Side chains at an antibody interface with FliT

The starting design is an antibody Fv that lies against a largely helical face of FliT, a flagellar protein from Clostridium. Every structure here is computed, and every effect comes from comparing modelled interfaces, not from measurement.

Target: MDLKTYLEEFRDITLDTIDAFKKEEYELGDKLLDKRRKTIGRIEEIEYTIEEFRALDGEFQLRDLNKELEYTIEKERQKIRKELDEINLRRNTNNGYNTQNKSVIFSRKI

Starting design: VH: QVQLVQSGAEVKKPGASVKVSCKAFGYTEDFRLIHWVRQAPGQGLEWVGWINLFAGSTNYAQKFQGRVTMTRDTSISTAYMELSRLRSDDTAVYYCAREDYRKRALDIWGQGTMVTVSS VL: DIQMTQSPSSVSASVGDRVTIACRASESITNRLNWYQQRPGKAPQLLIYAASNLQSGVPSRFSGSGSGTDFTLTINSLQPEDFATYYCQQAYSASRTFGGGTKLEIK

Predicted complex (target, then binder):
Amino acid sequence: MDLKTYLEEFRDITLDTIDAFKKEEYELGDKLLDKRRKTIGRIEEIEYTIEEFRALDGEFQLRDLNKELEYTIEKERQKIRKELDEINLRRNTNNGYNTQNKSVIFSRKI
Amino acid sequence: QVQLVQSGAEVKKPGASVKVSCKAFGYTEDFRLIHWVRQAPGQGLEWVGWINLFAGSTNYAQKFQGRVTMTRDTSISTAYMELSRLRSDDTAVYYCAREDYRKRALDIWGQGTMVTVSS
Amino acid sequence: DIQMTQSPSSVSASVGDRVTIACRASESITNRLNWYQQRPGKAPQLLIYAASNLQSGVPSRFSGSGSGTDFTLTINSLQPEDFATYYCQQAYSASRTFGGGTKLEIK
């Protein structure tokens, strides 16, 4: 399997990963990140020149897609963090003391 | 639901510049490449270039290098194409079109903008 | 640049006929060829992507085939609404190239 085929696969996995996180399908997103890592590993086993890679990166805009993935992950992490903060505020208000369920919240980090 | 709406027709003199806008409506979070394609009267389709709405990167057909500039404003989901040093053979309908990244195909097209260059 | 050559430049056919349009690339583009339909006075519309996949909403009488350099668009049982100009387009390189078009006229 040649470099172009693997880079096209990497492009498609990266798109699938972005879509999964935007749809808040975080378990699928994590599985796709792992599949993405495995594809990188296969690409690293192939011999190619820098010029060959740059030409194919230009064709698939892999750098632009990776920037989008990084942005999407960070945006979703901030959204999850905000939701966790709101849950803790409601529980603190409802329970009167901050001691109940603290260990459960800490142990369920996303 | 998703559509591209372009700015109105333009009449220009040779040597002038024109800037055409292409605004995306609807669910635009998966918009990446916006292509510009032109069609002279009675002629075929000619690819001008693309811009990535997220990243701002561009790619221009060799014929237009040095005369075309593509920009975008992400806050209003709008792409722009500016063509400078206009000649009469730049008279054409200019289309913008969204590329579906998985298909690598132009699946949503704007209505077109007529640019007429005459002395 | 990858050159795309379409043939014929025009074809006349009757309703119910089978029509085949050819597109040839100057170098291999794998399966990265798209077909567009343009009716008079309208923007182009995607018909087929990646050589053989029908876009959503496209009637099954349309089909595409080929890979490498030689591609065909086939319309089985031509209908009156198929009167249009058809363009192939390579999407293999970062730049894109359209074919010269094939005008389909209904007799």
């Amino acid at each position: 399997m040649d470099l172009k085929t693997y880079l096209e696969e990497f492009r498609d996995i990266t798109l699938d990963t972005i879509d999964a996180f935007k749809k808040e399908e975080y378990e699928l997103g994590d599985k796709l990140l792992d599949k993405r890592r495995k594809t990188i590993g296969r690409i690293e086993e192939i011999e190619y020149t820098i010029e060959e890679f740059r030409a194919l990166d230009g064709e698939f805009q892999l750098r632009d897609l990776n920037k989008e993935l990084e942005y999407t992950i960070e945006k979703e992490r901030q959204k999850i963090r905000k939701e966790l903060d709101e849950i803790n505020l409601r529980r603190n208000t409802n329970n009167g003391y901050n001691t109940q369920n603290k260990s459960v919240i800490f142990s369920r980090k996303i | 639901q998703v559509q591209l709406v372009q700015s109105g027709a333009e009449v220009k003199k040779p040597g002038a510049s024109v800037k055409v806008s292409c605004k995306a409506f609807g669910y635009t979070e998966d918009f990446r490449l916006i292509h510009w394609v032109r069609q002279a009267p009675g002629q075929g389709l000619e690819w001008v270039g693309w811009i990535n709405l997220f990243a701002g990167s561009t790619n221009y057909a060799q014929k237009f290098q040095g005369r075309v500039t593509m920009t975008r404003d992400t806050s209003i989901s709008t792409a722009y194409m500016e063509l400078s040093r206009l000649r009469s053979d730049d008279t054409a309908v200019y289309y913008c079109a969204r590329e579906d990244y998985r298909k690598r195909a132009l699946d949503i097209w704007g209505q077109g903008t007529m640019v007429t260059v005459s002395s | 640049d990858i050159q795309m050559t379409q043939s014929p430049s025009s074809v006349s056919a009757s309703v119910g006929d089978r029509v085949t349009i050819a597109c040839r690339a100057s170098e291999s583009i794998t399966n990265r060829l798209n077909w567009y339909q343009q009716r008079p006075g309208k923007a182009p519309q995607l018909l087929i992507y990646a050589a053989s996949n029908l876009q959503s909403g496209v009637p099954s009488r349309f089909s595409g085939s080929g890979s490498g350099t030689d591609f065909t668009l086939t319309i089985n049982s031509l209908q009156p609404e198929d009167f249009a100009t058809y363009y192939c387009q390579q999407a293999y390189s970062a730049s894109r190239t359209f074919g010269g078009g094939t005008k389909l006229e209904i007799k």

Numbering runs sequentially along each chain. Antibody residues carry the label VH or VL, and unlabelled residues belong to FliT.

In CDR-H3, VH Y101 rests against R11, L15 and L65, VH R102 forms salt bridges with D16 and D19, and VH R104 hydrogen-bonds to the backbone of E59. CDR-H2 covers Q61, D64, K67, E68 and Y71, while CDR-H1 reaches K22 and E68. The light chain meets K4 and E8. Each variant is compared with the parent sequence, meaning the best design so far.

What happens when VH R32K and VH S57A are made together?

Prediction: The modelled interface deteriorates sharply. In the parent, VH R32 pairs with E68 and VH S57 hydrogen-bonds to D64. Lysine keeps the charge but lacks arginine's broad bonding head, and alanine has no hydroxyl. Either change could matter, but the variant cannot be placed reliably on the target, so its contacts are unknown.

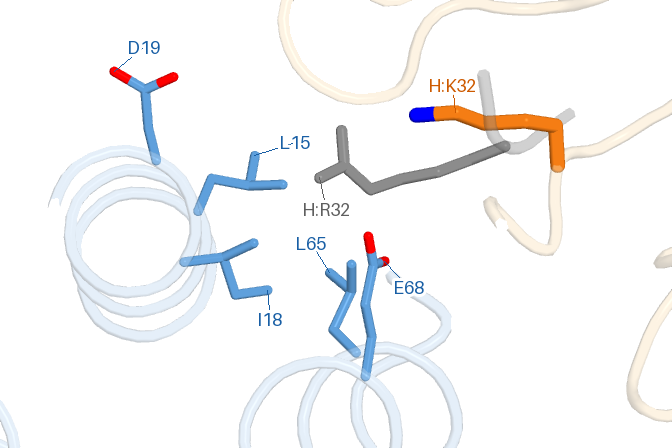
VH R32K near L15, D19 and E68, with the old side chain gray, the new one orange and target residues blue. Only one of the repeated predictions is pictured each time, with dashes for its possible hydrogen bonds; a bond that most other predictions lack is treated as absent in the text.

How does VH R102L fare in CDR-H3?

Prediction: It is a far poorer predicted binder. The arginine lies against L15, bonds to its backbone and pairs with D16 and D19. No dependable arrangement emerges for the variant. Leucine could suit L15, but presumably leaves the aspartates without a polar partner.

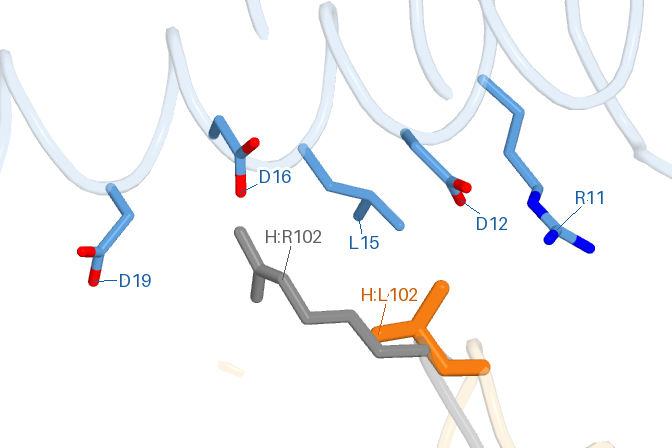
VH R102L beside L15, D16 and D19.

What does VH L33N do in CDR-H1?

Prediction: The modelled interface improves, and the mutation joins the parent sequence. Leucine only grazes Q61, whereas asparagine hydrogen-bonds to it. The side chains are similar in size, so the gain plausibly comes from offering the target's amide a matching polar group.

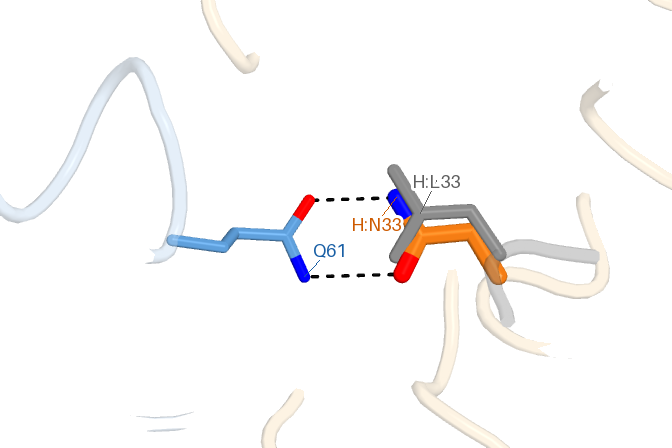
VH L33N beside Q61.

And VH R104Y, in CDR-H3?

Prediction: This is predicted to improve binding and is carried forward with VH N33. The arginine puts a positive charge near R11. Tyrosine instead lies against R11 and hydrogen-bonds to both it and E8, and elsewhere VH E29 gains a salt bridge to K75. Relief of repulsion and the new contacts probably both contribute.

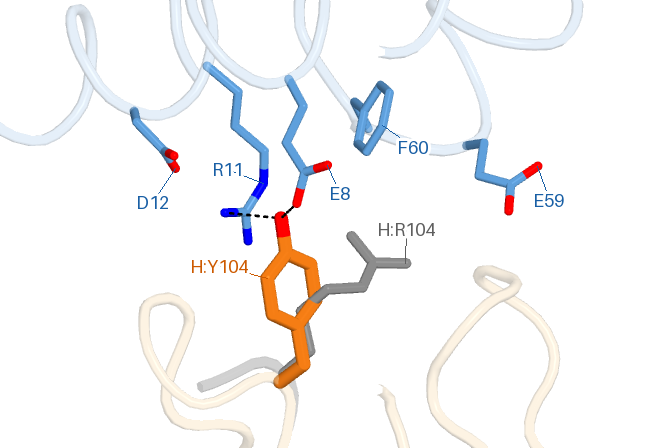
VH R104Y with E8, R11 and E59.

What if VH Y101G removes a side chain altogether?

Prediction: The mutation is predicted to be deleterious. The backbone hydrogen bond to R11 survives, but the ring's packing against R11, L15 and L65 goes, as does the bond to Q61. VL A94 also loses its hold on E59. Glycine likely leaves the target's hydrophobic leucine patch uncovered.

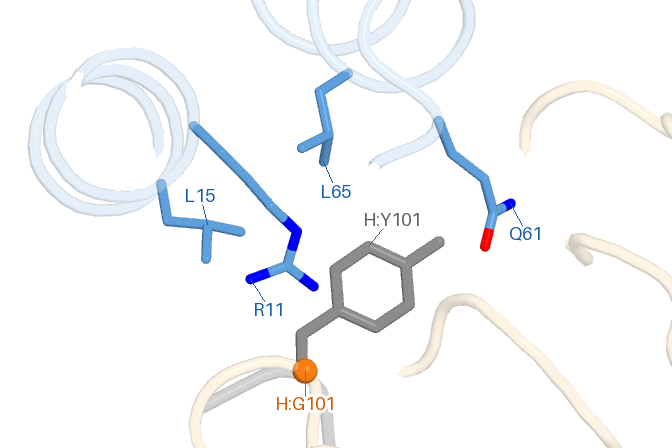
VH Y101G with R11, L15, Q61 and L65.

What follows from pairing VH Y101R with VH R102H?

Prediction: The modelled interface deteriorates. VH R101 keeps contact with L15 and gains a salt bridge to E68, but gives up packing against R11 and L65 and approaches the positive K22. Meanwhile VH R32 loses its own bridge to E68, suggesting that the arginines compete. VH H102 stays against L15, with a hydrogen bond to D19 replacing the salt bridges. This variant alone cannot apportion the loss.

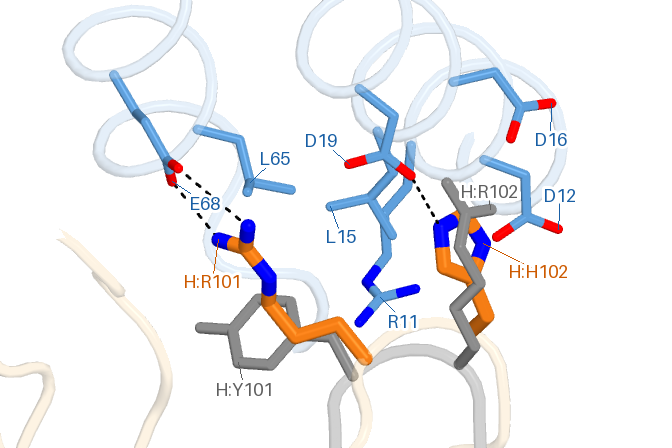
VH Y101R and VH R102H among R11, L15, D19, L65 and E68.

How about VH Y27W together with VH R102S?

Prediction: The pair is predicted to impair binding severely. In the parent, VH Y27 only brushes K22, while VH R102 engages L15, D16 and D19. Serine is probably too short to do the same, but the variant has no trustworthy placement, and the bulky tryptophan may share the blame.

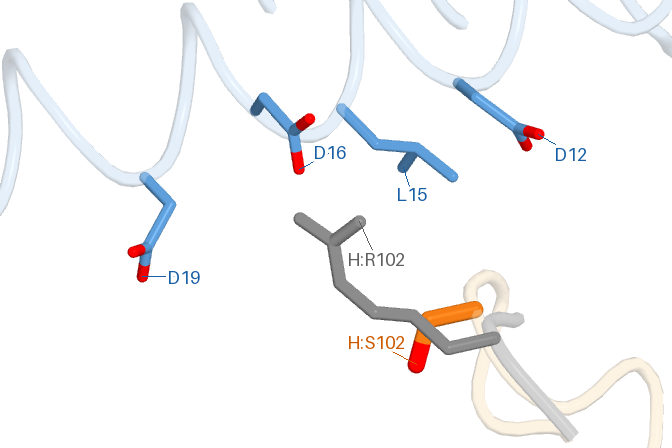
VH R102S near L15, D16 and D19.

Turning to the light chain, what is the effect of VL R32N?

Prediction: The variant is a much poorer predicted binder. The salt bridge to E8 disappears, and asparagine scarcely reaches K4 or E8. Hydrogen bonds from VH Y104 to E8, VL Y92 to K4 and the VL A94 backbone to E59 go too. The long, positive arginine appears to steady this whole region.

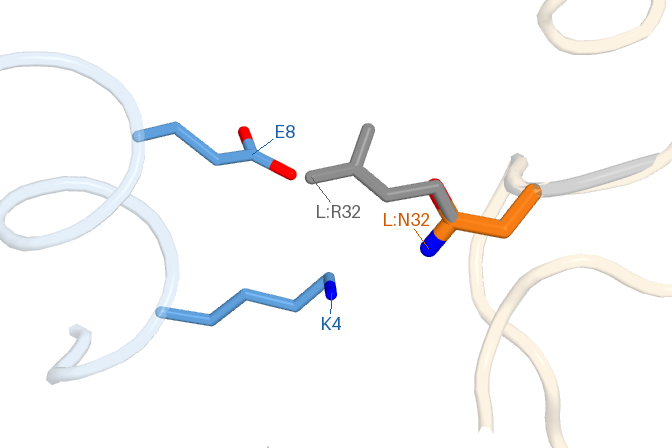
VL R32N near K4 and E8, with the old binder laid onto the new pose.

What comes of combining VH N33Q and VL S93M?

Prediction: The combination is predicted to be deleterious. Glutamine still bonds to Q61, while methionine finds no lasting contact where serine lightly touches E59. The links from VH E29 to K75, VH Y104 to E8 and the VL A94 backbone to E59 are lost. The longer side chains may shift the fit, though their effects cannot be separated.

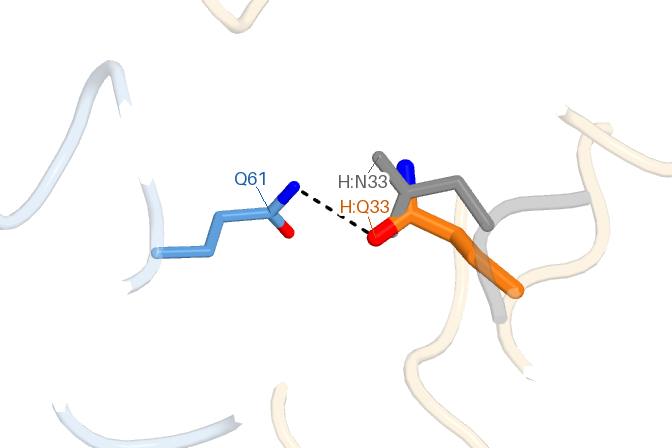
VH N33Q beside Q61.

How does the interface respond to an acid, VH Y101E?

Prediction: The mutation is predicted to impair binding. Like glycine, glutamate keeps only the backbone bond to R11, and it forms no salt bridge with that arginine. Backbone bonds from VH E29 to K22 and VL A94 to E59 also vanish. A carboxylate seems a poor substitute for a ring beside L15 and L65.

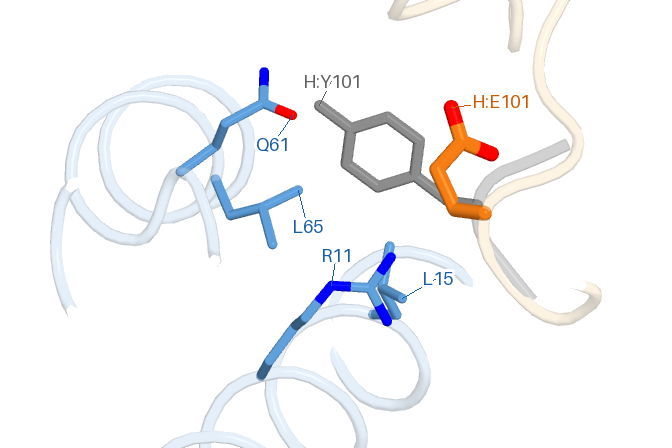
VH Y101E with R11, L15, Q61 and L65.

In CDR-H2, what does VH A55K bring?

Prediction: The modelled interface deteriorates greatly. Lysine rests against D64 as alanine does, but forms no salt bridge there and brings its charge close to R63. At E59, VL R32 gains a salt bridge while VL A94 loses its contacts. Repulsion from R63 and added bulk are plausible causes.

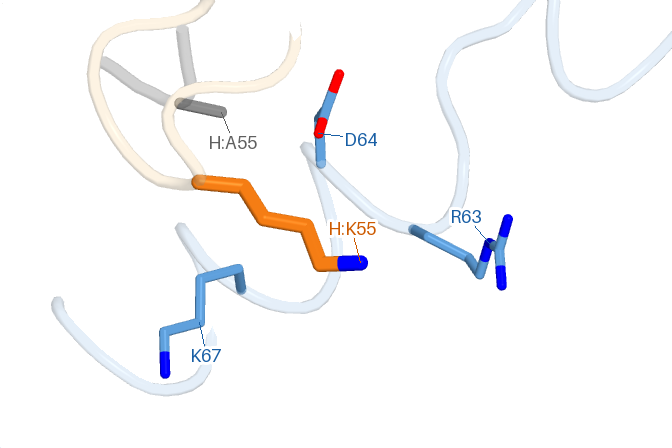
VH A55K near R63, D64 and K67.

What if an amide replaces a ring, as in VH Y104N?

Prediction: This is predicted to be strongly deleterious. Asparagine keeps a hydrogen bond to R11 but neither lies against it nor bonds to E8. Contacts of VH N52 with D64 and the VL A94 backbone with E59 also drop away. Since both side chains are neutral, tyrosine seems to offer reach and surface beyond simply avoiding a positive charge.

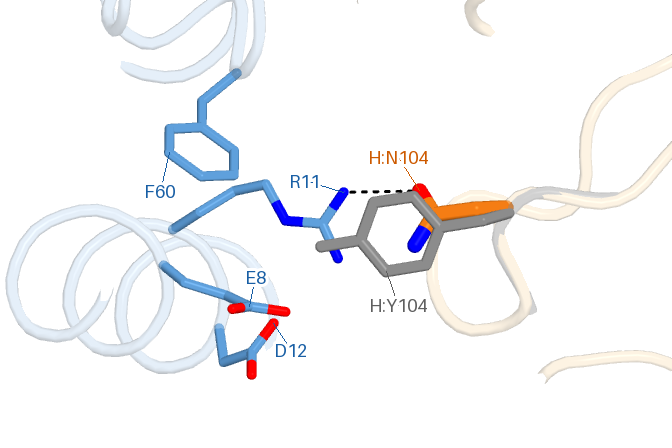
VH Y104N with E8, R11, D12 and F60.

Where does VH A55R stand against the parent?

Prediction: It is a poorer predicted binder. Arginine extends alanine's contact with D64 into a salt bridge and also lies along R63 and K67. Yet its charge sits near R63, and contacts of VH F54 with K67, VH Y104 with E8 and VL Y92 with K4 are reduced. As with lysine, a long cation here appears to cost more than it earns.

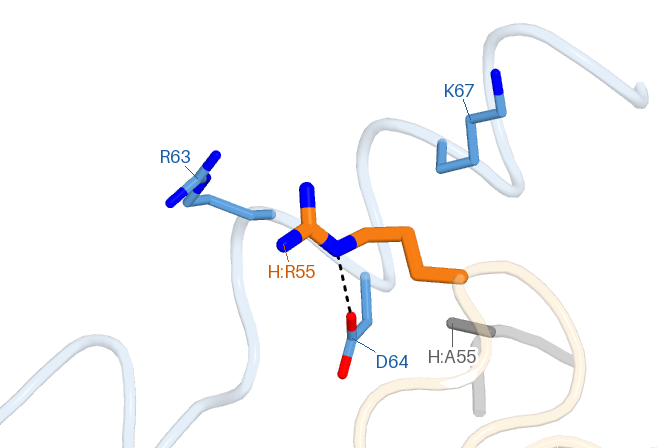
VH A55R near R63, D64 and K67.

What happens when VH Y101F accompanies VH R102H?

Prediction: The variant is a better predicted binder, and both mutations enter the parent sequence. Phenylalanine gives up the bond to Q61 but preserves the backbone bond to R11 and the packing against R11, L15 and L65. Histidine again touches L15 and trades the salt bridges for a hydrogen bond to D19. These contacts do not explain the gain, and neither mutation can claim it alone. The earlier pairing with VH R101 differs only at that position, however, so alongside histidine the ring is favored over arginine.

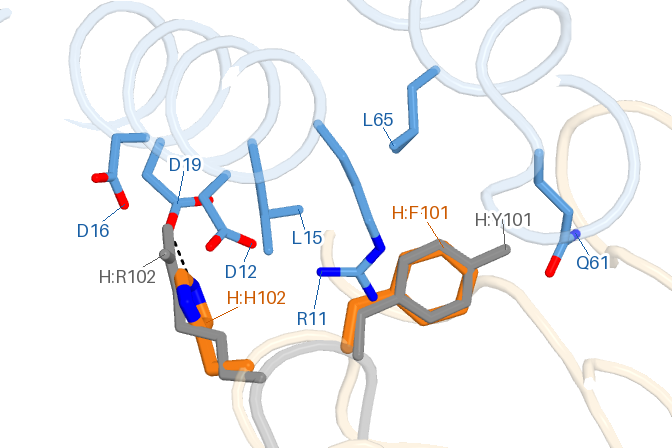
VH Y101F and VH R102H among R11, L15, D19, Q61 and L65.

On this parent, how do VH R32H and VH F54V fare together?

Prediction: They are predicted to impair binding greatly. Histidine hydrogen-bonds to E68, where arginine now forms salt bridges with both D19 and E68. Valine retains E68 and Y71 but misses K67. Despite some new contacts nearby, VH F101 loses R11 and VH N52 loses its bond to D64. The smaller side chains may let the binder shift, with either or both responsible.

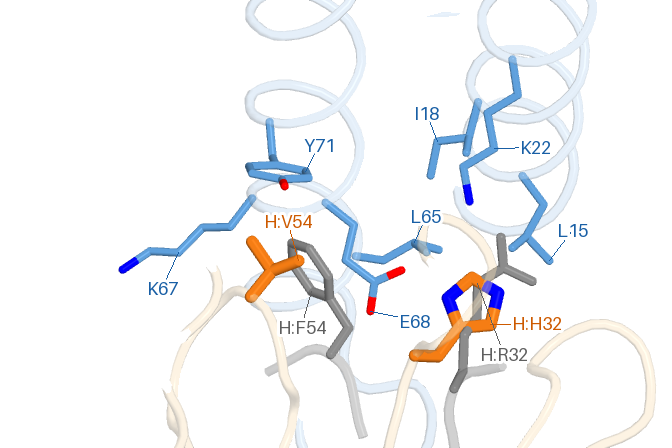
VH R32H and VH F54V with K22, K67, E68 and Y71.

What does a change of charge do in VH N33D?

Prediction: The modelled interface deteriorates sharply. Aspartate keeps the hydrogen bond to Q61, but VH N52 switches its bond from D64 to Q61, and VH D30 loses a salt bridge to K22. The local contact explains little, though an added negative charge may unsettle the polar network facing this acid-rich surface.

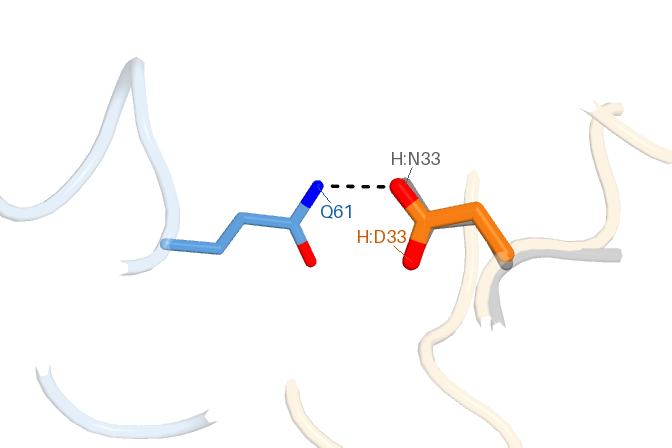
VH N33D beside Q61.

How does an aromatic side chain behave in VL R32F?

Prediction: It is predicted to be deleterious. Phenylalanine lies against E8 but cannot replace the salt bridge. VH D30 also parts from K22 and D19, and VH N52 no longer nestles against D64. Taken with the asparagine variant, this suggests that E8 is best met by a positive charge here.

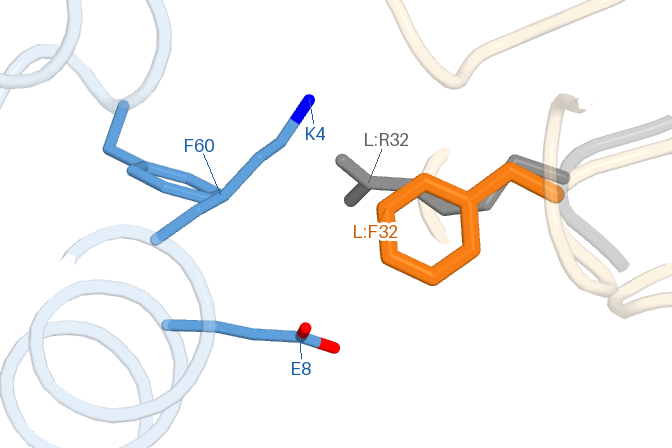
VL R32F near K4, E8 and F60.

What is the effect of VH D30S in CDR-H1?

Prediction: The mutation is predicted to be about neutral, and the parent sequence stays. Aspartate pairs with K22 but also sits near the like-charged D19. Serine makes no persistent contact, and VH N52 loses its bond to D64. Removing an attraction and a repulsion together may roughly balance out.

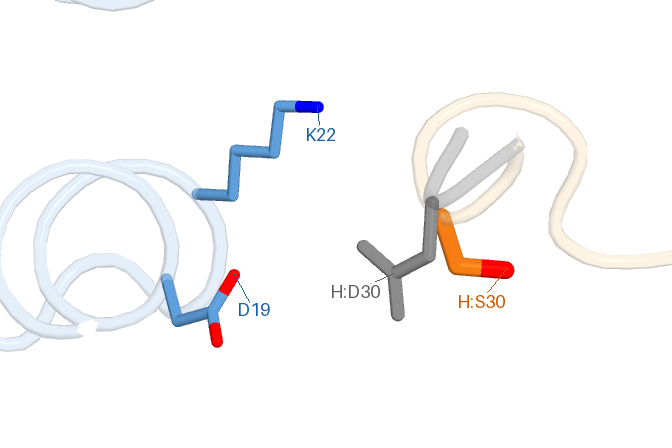
VH D30S with D19 and K22.

The best design of the series carries VH L33N, VH Y101F, VH R102H and VH R104Y, with VL unchanged. It is a far better predicted binder than the starting design, and its interface is modelled with confidence.

Final design: VH: QVQLVQSGAEVKKPGASVKVSCKAFGYTEDFRNIHWVRQAPGQGLEWVGWINLFAGSTNYAQKFQGRVTMTRDTSISTAYMELSRLRSDDTAVYYCAREDFHKYALDIWGQGTMVTVSS VL: DIQMTQSPSSVSASVGDRVTIACRASESITNRLNWYQQRPGKAPQLLIYAASNLQSGVPSRFSGSGSGTDFTLTINSLQPEDFATYYCQQAYSASRTFGGGTKLEIK

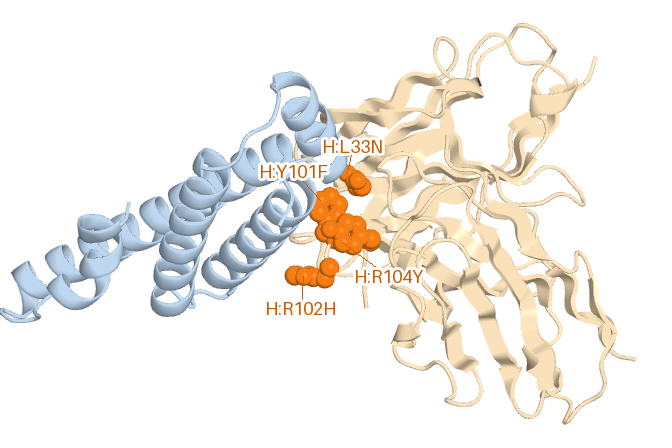
The whole final complex, with the target pale blue, the binder pale orange and side chains that differ from the start as orange spheres.

What, then, does FliT want from a binder? In CDR-H3, the predictions favor an aromatic ring at VH 101 to cover R11, L15 and L65, and a tyrosine at VH 104 to lie on R11 while reaching E8. At VH 102 they favor a side chain that touches L15 and offers D19 a polar partner, as arginine or histidine does, with histidine ranking best in the company of VH F101.

Around that core, they favor a short, neutral amide at VH 33 for Q61, arginine at VL 32 for E8, and a small alanine at VH 55 against D64. They also support keeping VH R32, VH F54 and VH S57, although that evidence comes only from paired mutations, while VH 30 tolerates serine. They count against positive side chains at VH 55 or VH 104, near the target's own arginines, against acids at VH 33 or VH 101, and against leucine at VH 102 or the loss of the rings at VH 101 and VH 104.